The target is ribonuclease P protein component 4 from a Thorarchaeota archaeon: MPTSGIRRDLMAKRTAPKAEMRKLAHERIEILWGQALSVATTRPELARRWMNIAKALGRRTRVKIPRHISRRLCKECGSVLIPGQTSRVRLRHNRSTHVSVTCLNCGAIRRFPVGQEP

The starting binder is a nanobody, numbered sequentially along its chain: QVQLVESGGGVVQPGRSLRLSCAASGSISGVVEMGWYRQAPGKQRELVASIESGGTETNYADSVKGRFTISRDNSKNTMYLQMNSLKPEDTAVYYCYALGMLDAPYSPDWFRLYWGQGTQVTVSS

Here is the predicted structure of the unmutated complex.
Amino acid sequence: MPTSGIRRDLMAKRTAPKAEMRKLAHERIEILWGQALSVATTRPELARRWMNIAKALGRRTRVKIPRHISRRLCKECGSVLIPGQTSRVRLRHNRSTHVSVTCLNCGAIRRFPVGQEP
Amino acid sequence: QVQLVESGGGVVQPGRSLRLSCAASGSISGVVEMGWYRQAPGKQRELVASIESGGTETNYADSVKGRFTISRDNSKNTMYLQMNSLKPEDTAVYYCYALGMLDAPYSPDWFRLYWGQGTQVTVSS
């Protein structure tokens, strides 16, 4: 264990291997995601703030935000997207069948493919 | 897996009403939207109406606004399409659909589309 909290930043940069540091970053990103989800509808600005912290941690440690998280974040404003509450999800059948996800905070639209039918 | 069973289609005279039902079963907790498409012979399939599972938002094709009403009964996991003032142009096979959000972290697909078997609606003299 580190000997004191004051030296934690120094130990993280000097003593932890890159693989160990990235593993810890990944774990913290998942924790922040769980916390953000728990308040995504009642405190959406707090959820967005926590995911901005997760993104900053990922950039600093070269850890990508996992796809199951990033697909639920607005790419423009960072809002956590909850269908029917913070986002509008619609099936569209224009040129191709796709799903349109609209962020209700900023209006940004993201499109996703639809998985094959059974 | 989500299974959809449609009912309520039939043959009616213009101006009359029909009520379509779509009962959903299976892994329905991930369903984020349900709705109806229709396809007339020789025409492209078109959206009729849709409803969000997590909210109250509905959407209607312009051709049915004011005449059709989509609703759902969450206690029965059943969606309804009330079709009033039916016109011959409404003649089509009506398909219920459900849009599921897959929450599997290793799946390349985030959304899955499920279809019912279709029910025929015919409006003629």

All structures and changes in binding described here are computed, and none has been confirmed by measurement.

## Step 1: CDR3

Together, D103Q, R112Y and L113M appear to impair predicted binding. Neutral Gln103 cannot keep the salt bridge to target Arg72, and Tyr112 loses arginine's hydrogen bond to the backbone of target Gln116. Met113 gains a backbone hydrogen bond with target Gly115, but binder Glu33 leaves target Arg90. The starting design remains the parent.

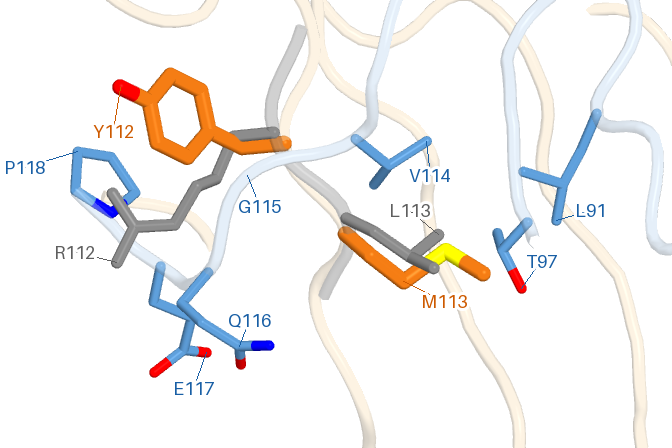
R112Y and L113M near target Leu91, Gly115 and Gln116, with old side chains gray, new ones orange and target residues blue. Only one of the repeated predictions is pictured each time, with dashes for its possible hydrogen bonds; the discussion ignores those that don't recur across predictions.

## Step 2: CDR3

Think of S107K, P108I and R112K as neutral for predicted binding. Lys107 only grazes target Arg67 and Arg71, and position 108 still has no lasting contact. Lys112 loosens the hold on the target's tail, Gly115 to Glu117, which suggests that arginine's contacts there are dispensable. The parent stays.

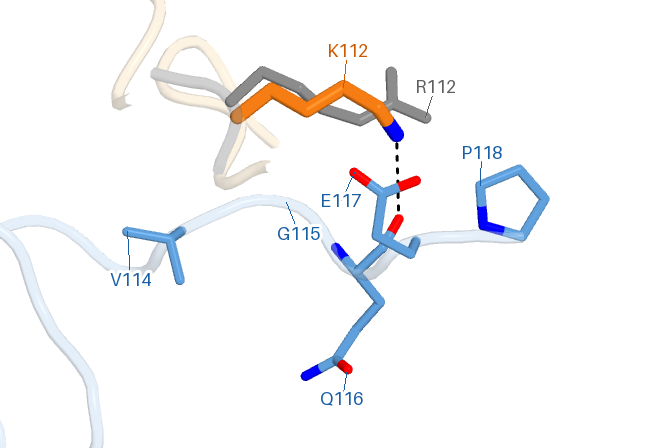
R112K beside target Gly115, Gln116 and Glu117.

## Step 3: CDR3

The D103E, P108K, D109T variant is expected to bind about as well as the parent. Glu103 keeps the negative charge and the salt bridge to target Arg72, while Lys108 finds no partner. Thr109 adds target Val114 to its contact with Gly115, without evident net benefit. None is kept.

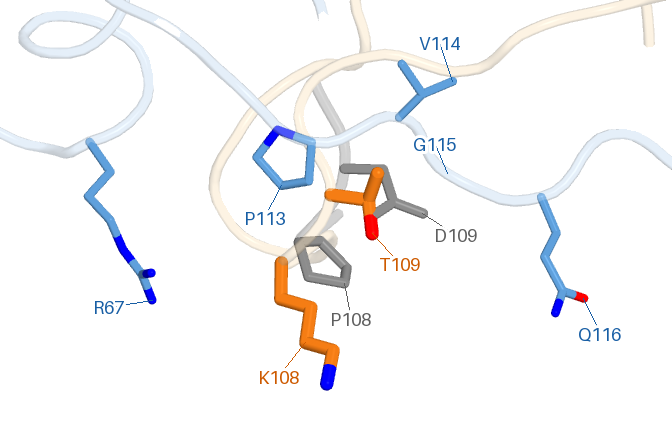
D109T and P108K with target Arg67, Val114 and Gly115.

## Step 4: CDR3

Under L102Y, D109N and R112Y, predicted binding improves. Tyr102 makes no stable contact, Asn109 still rests on target Gly115, and Tyr112 lies against target Gly115 and Gln116. Binder Asp103 gains a second salt bridge, to target Arg71, so the benefit may be indirect. R112Y also appeared in step 1, showing how an outcome depends on the accompanying substitutions. This variant becomes the parent.

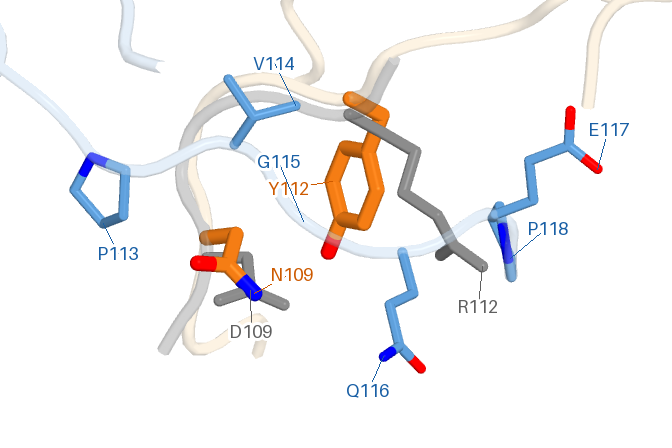
R112Y and D109N along target Pro113 to Pro118.

## Step 5: CDR3

With P105L, P108L and Y112W, modelled binding is about preserved. Leu105 settles on target His68, and the backbone of Leu108 hydrogen-bonds to target Arg71. However, Trp112 merely brushes target Val114, and binder Asp103 loses both salt bridges. Gains and losses may cancel, and the parent stands.

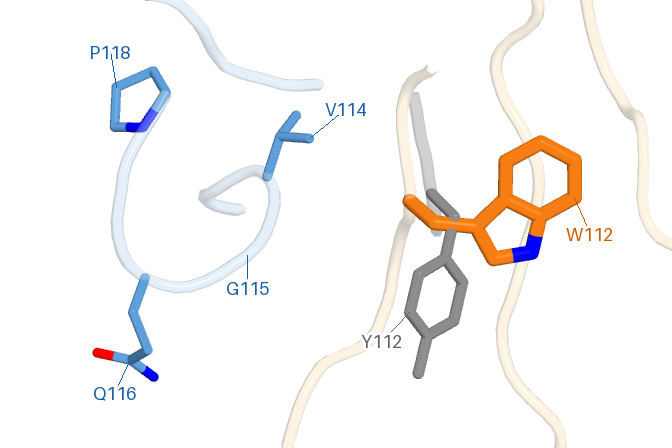
Y112W near target Val114, Gly115 and Gln116.

## Step 6: CDR3

L99Q, D103M and F111L appear to impair predicted binding severely. In the parent, Leu99 touches target Val99, and Phe111 fills a hydrophobic patch of target Val89, Val99, Val101 and Phe112. A polar glutamine and a smaller leucine plausibly suit this surface poorly, while Met103 removes a charge. The variant cannot be placed reliably on the target, so its contacts are unknown. It is discarded.

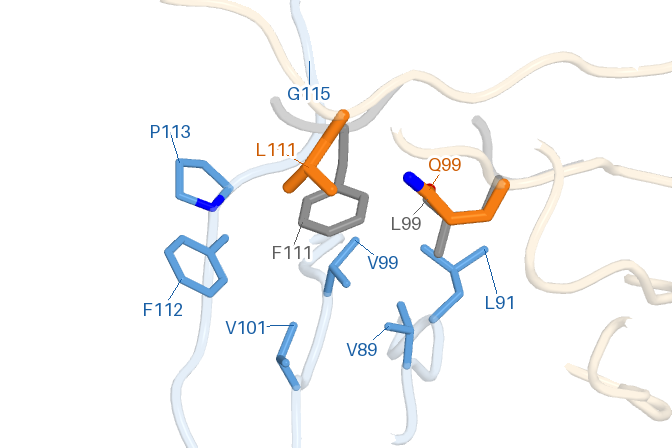
F111L and L99Q with target Val89, Val99, Val101 and Phe112.

## Step 7: CDR2 and CDR3

Think of E52R, N59Y and L113H as a large downgrade to predicted binding. In the parent, Glu52 hydrogen-bonds to the backbone of target Gly84, whereas Arg52 puts a positive charge beside target Arg90, a likely repulsion. Tyr59 finds no contact, and the more polar His113 leaves target Leu91. Binder Glu33 also loses Arg90 and its hydrogen bond to the Leu91 backbone. The parent is retained.

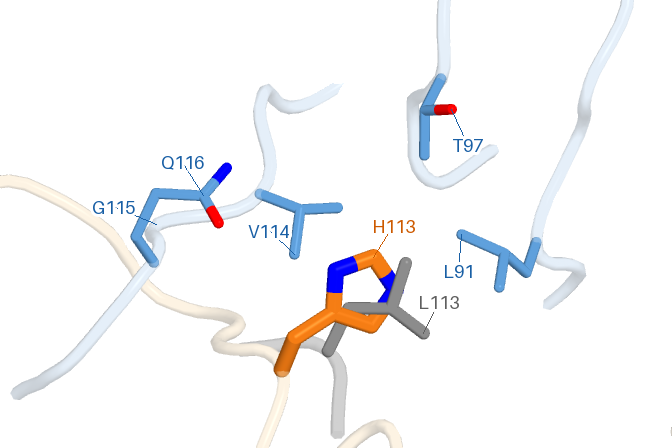
L113H near target Leu91, Val114 and Gly115.

## Step 8: CDR2 and CDR3

The N59F, D103W variant is predicted to bind less avidly than the parent. Phe59, like asparagine, only skims target Arg90. Trp103 trades two salt bridges for packing on target Arg71. Its bulk may disturb the loop, since binder Ala104, Trp110 and Phe111 each lose a contact. Neither substitution is kept.

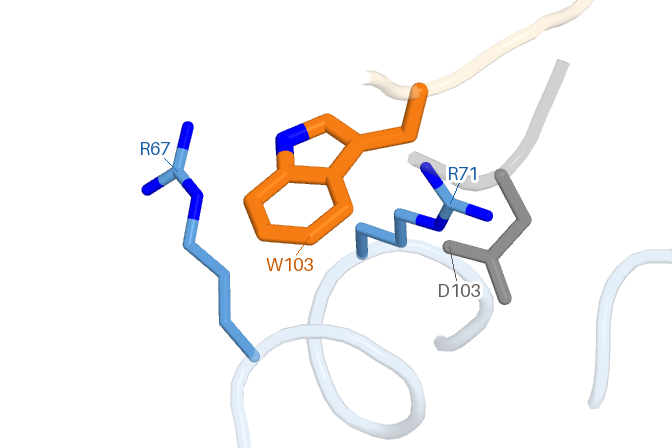
D103W near target Arg67 and Arg71, with the old binder laid onto the new pose.

## Step 9: CDR3

Under Y97T, F111Y and Y112L, predicted binding is impaired. The short Thr97 no longer reaches target Leu91, and Leu112 loses target Gln116. Tyr111 keeps its backbone hydrogen bond with target Gly115 but loses target Val89 and Val101, perhaps because a hydroxyl fits this hydrophobic patch poorly. The parent is unchanged.

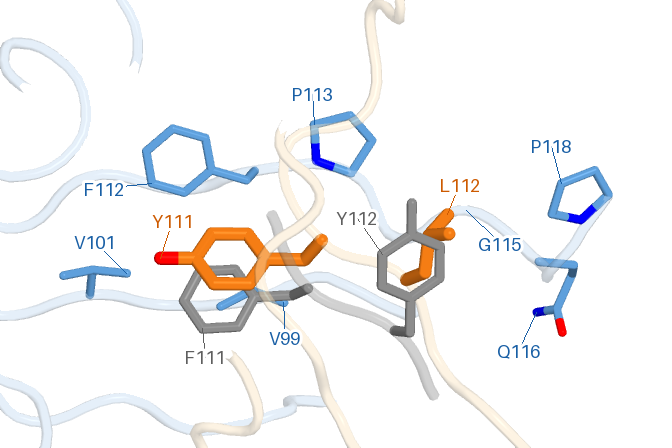
F111Y and Y112L with target Val99, Val101, Phe112 and Gly115.

## Step 10: CDR3

With P105Y and L113F, modelled binding is diminished. Tyr105 rests on target His68, while Phe113 adds target Thr97 and Gln116 and backbone hydrogen bonds with Gly115 and Glu117. Yet binder Glu33 loses its hold on target Arg90 and Leu91. Glu33 also left Arg90 with Met113 and His113, so replacing Leu113 may favor the tail at the expense of this strand. The parent stays.

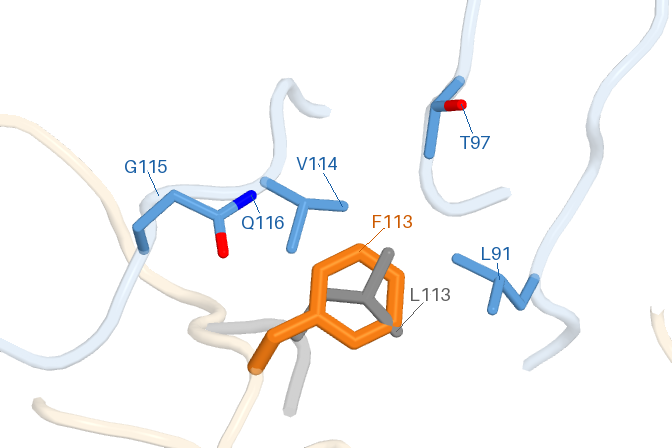
L113F among target Leu91, Thr97, Val114 and Gln116.

## Step 11: CDR3

D103S, F111Y and Y112Q appear to impair computed binding greatly. Ser103 loses touch with target Arg71 and Arg72, and binder Ala104 loses its backbone hydrogen bond to Arg71. Tyr111 again misses target Val89, and Gln112 keeps only target Gly115. Weakening several sites at once may explain the large drop. All three are discarded.

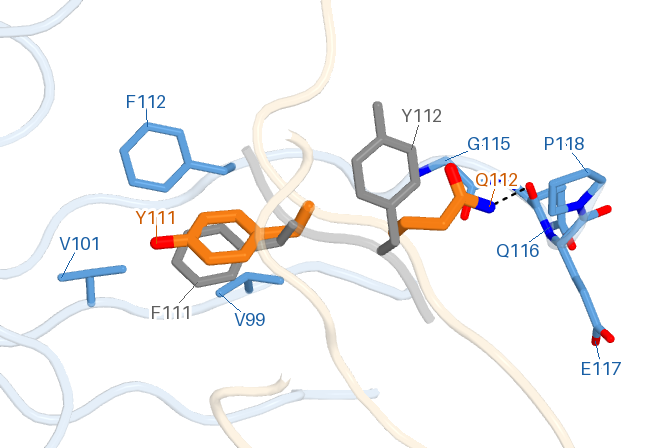
F111Y and Y112Q with target Val99, Val101, Phe112 and Gly115.

## Step 12: CDR2 and CDR3

Think of T56R, D103G and W110L as an upgrade to predicted binding. Arg56 just brushes target Gly84, Gly103 gives up both salt bridges, and Leu110 keeps tryptophan's contacts with target Arg71 and Phe112 but not Arg72. These contacts do not explain the gain, though a flexible glycine and a smaller leucine might let the loop settle better. Position 103 evidently need not be acidic. This variant becomes the parent.

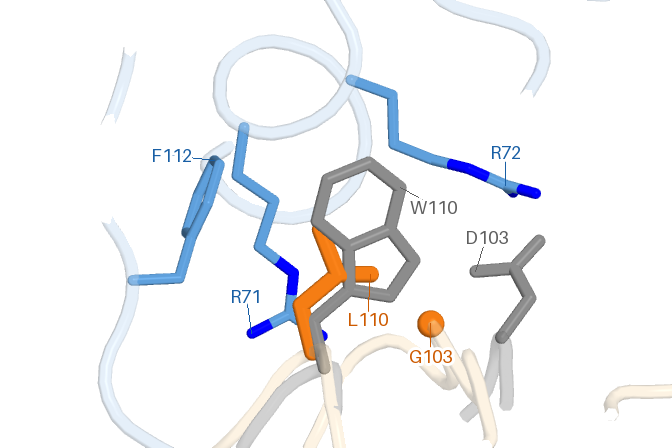
W110L and D103G beside target Arg71, Arg72 and Phe112.

## Step 13: CDR2 and CDR3

The E57D, S107Y variant is predicted to bind more avidly than the parent. The shorter Asp57 keeps the salt bridge to target Arg90 and adds packing on Arg88. Tyr107 retains the backbone hydrogen bond to target Arg71 and reaches Pro118, whose ring suits an aromatic partner. Either could contribute, and both are carried forward.

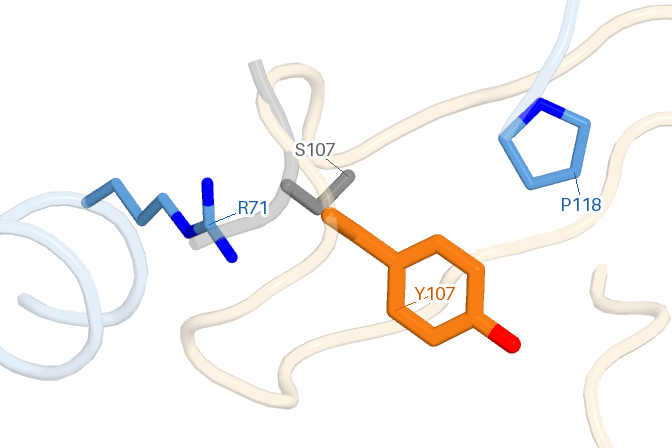
S107Y with target Arg71 and Pro118.

## Step 14: CDR1 and CDR2

Under V32K and T58E, predicted binding is sharply impaired. Lys32 brings a charge against nonpolar target Pro83 and Val89, while Glu58 only grazes target Arg90. Binder Glu33 and Asp57 gain salt bridges, but binder Glu52 loses its hydrogen bonds to the backbone of target Gly84 and Val89. The poorly placed charge and lost bonds may outweigh those gains. The parent stands.

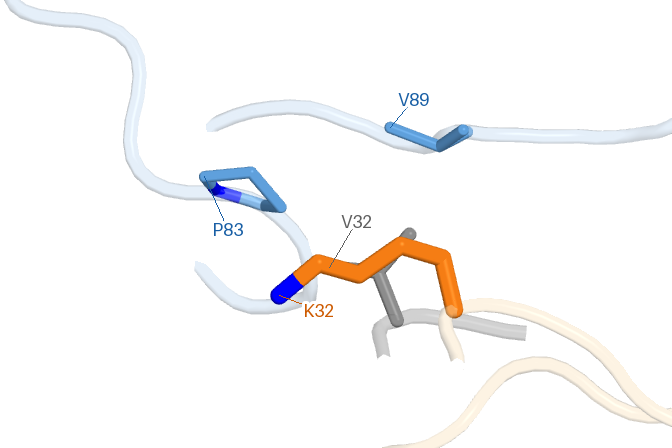
V32K against target Pro83 and Val89.

## Step 15: CDR1, CDR2 and CDR3

With V31I, E52D and P108D, modelled binding is about preserved. Ile31, like valine, has no lasting contact, and Asp108 keeps the backbone hydrogen bond to target Arg67. The shorter Asp52 loses the hydrogen bonds to target Gly84 and Val89 without clear cost, so their loss alone probably does not explain step 14. None is kept.

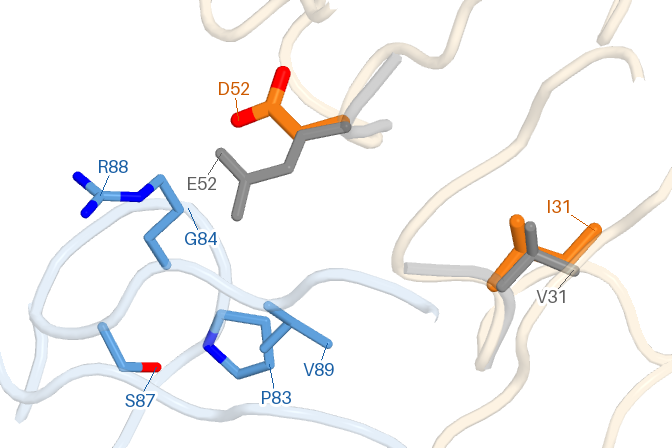
E52D and V31I near target Pro83, Gly84, Arg88 and Val89.

## What the predictions favor

The best design comes from step 13 and is predicted to bind far better than the start. It carries T56R, E57D, L102Y, D103G, S107Y, D109N, W110L and R112Y.

Its sequence is: QVQLVESGGGVVQPGRSLRLSCAASGSISGVVEMGWYRQAPGKQRELVASIESGGRDTNYADSVKGRFTISRDNSKNTMYLQMNSLKPEDTAVYYCYALGMYGAPYYPNLFYLYWGQGTQVTVSS

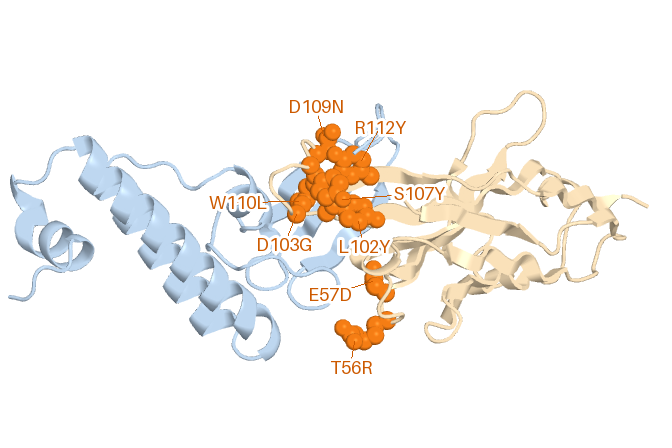
The final complex, with the target pale blue, the binder pale orange and side chains that differ from the start as orange spheres.

The predictions favor a hydrophobic center: binder Phe111 on target Val89, Val99, Val101 and Phe112, flanked by binder Leu99, with binder Tyr97 and Leu113 on target Leu91. Every variant replacing one of these four fares worse, although none tests a substitution alone.

Around target Arg88 and Arg90, they favor acidic side chains at binder positions 33, 52 and 57, with nonpolar binder Val32 on target Pro83. Target Arg67 and Arg71 can be held through the CDR3 backbone, with glycine at binder position 103 and leucine at 110. Binder Tyr107 and Tyr112 cover the target's tail, while binder position 108 tolerates varied side chains.

The predictions argue against positive charge at binder positions 32 and 52, a bulky ring at 103, polar groups in the hydrophobic center, and extra tail contacts that come at the cost of binder Glu33's hold on the target.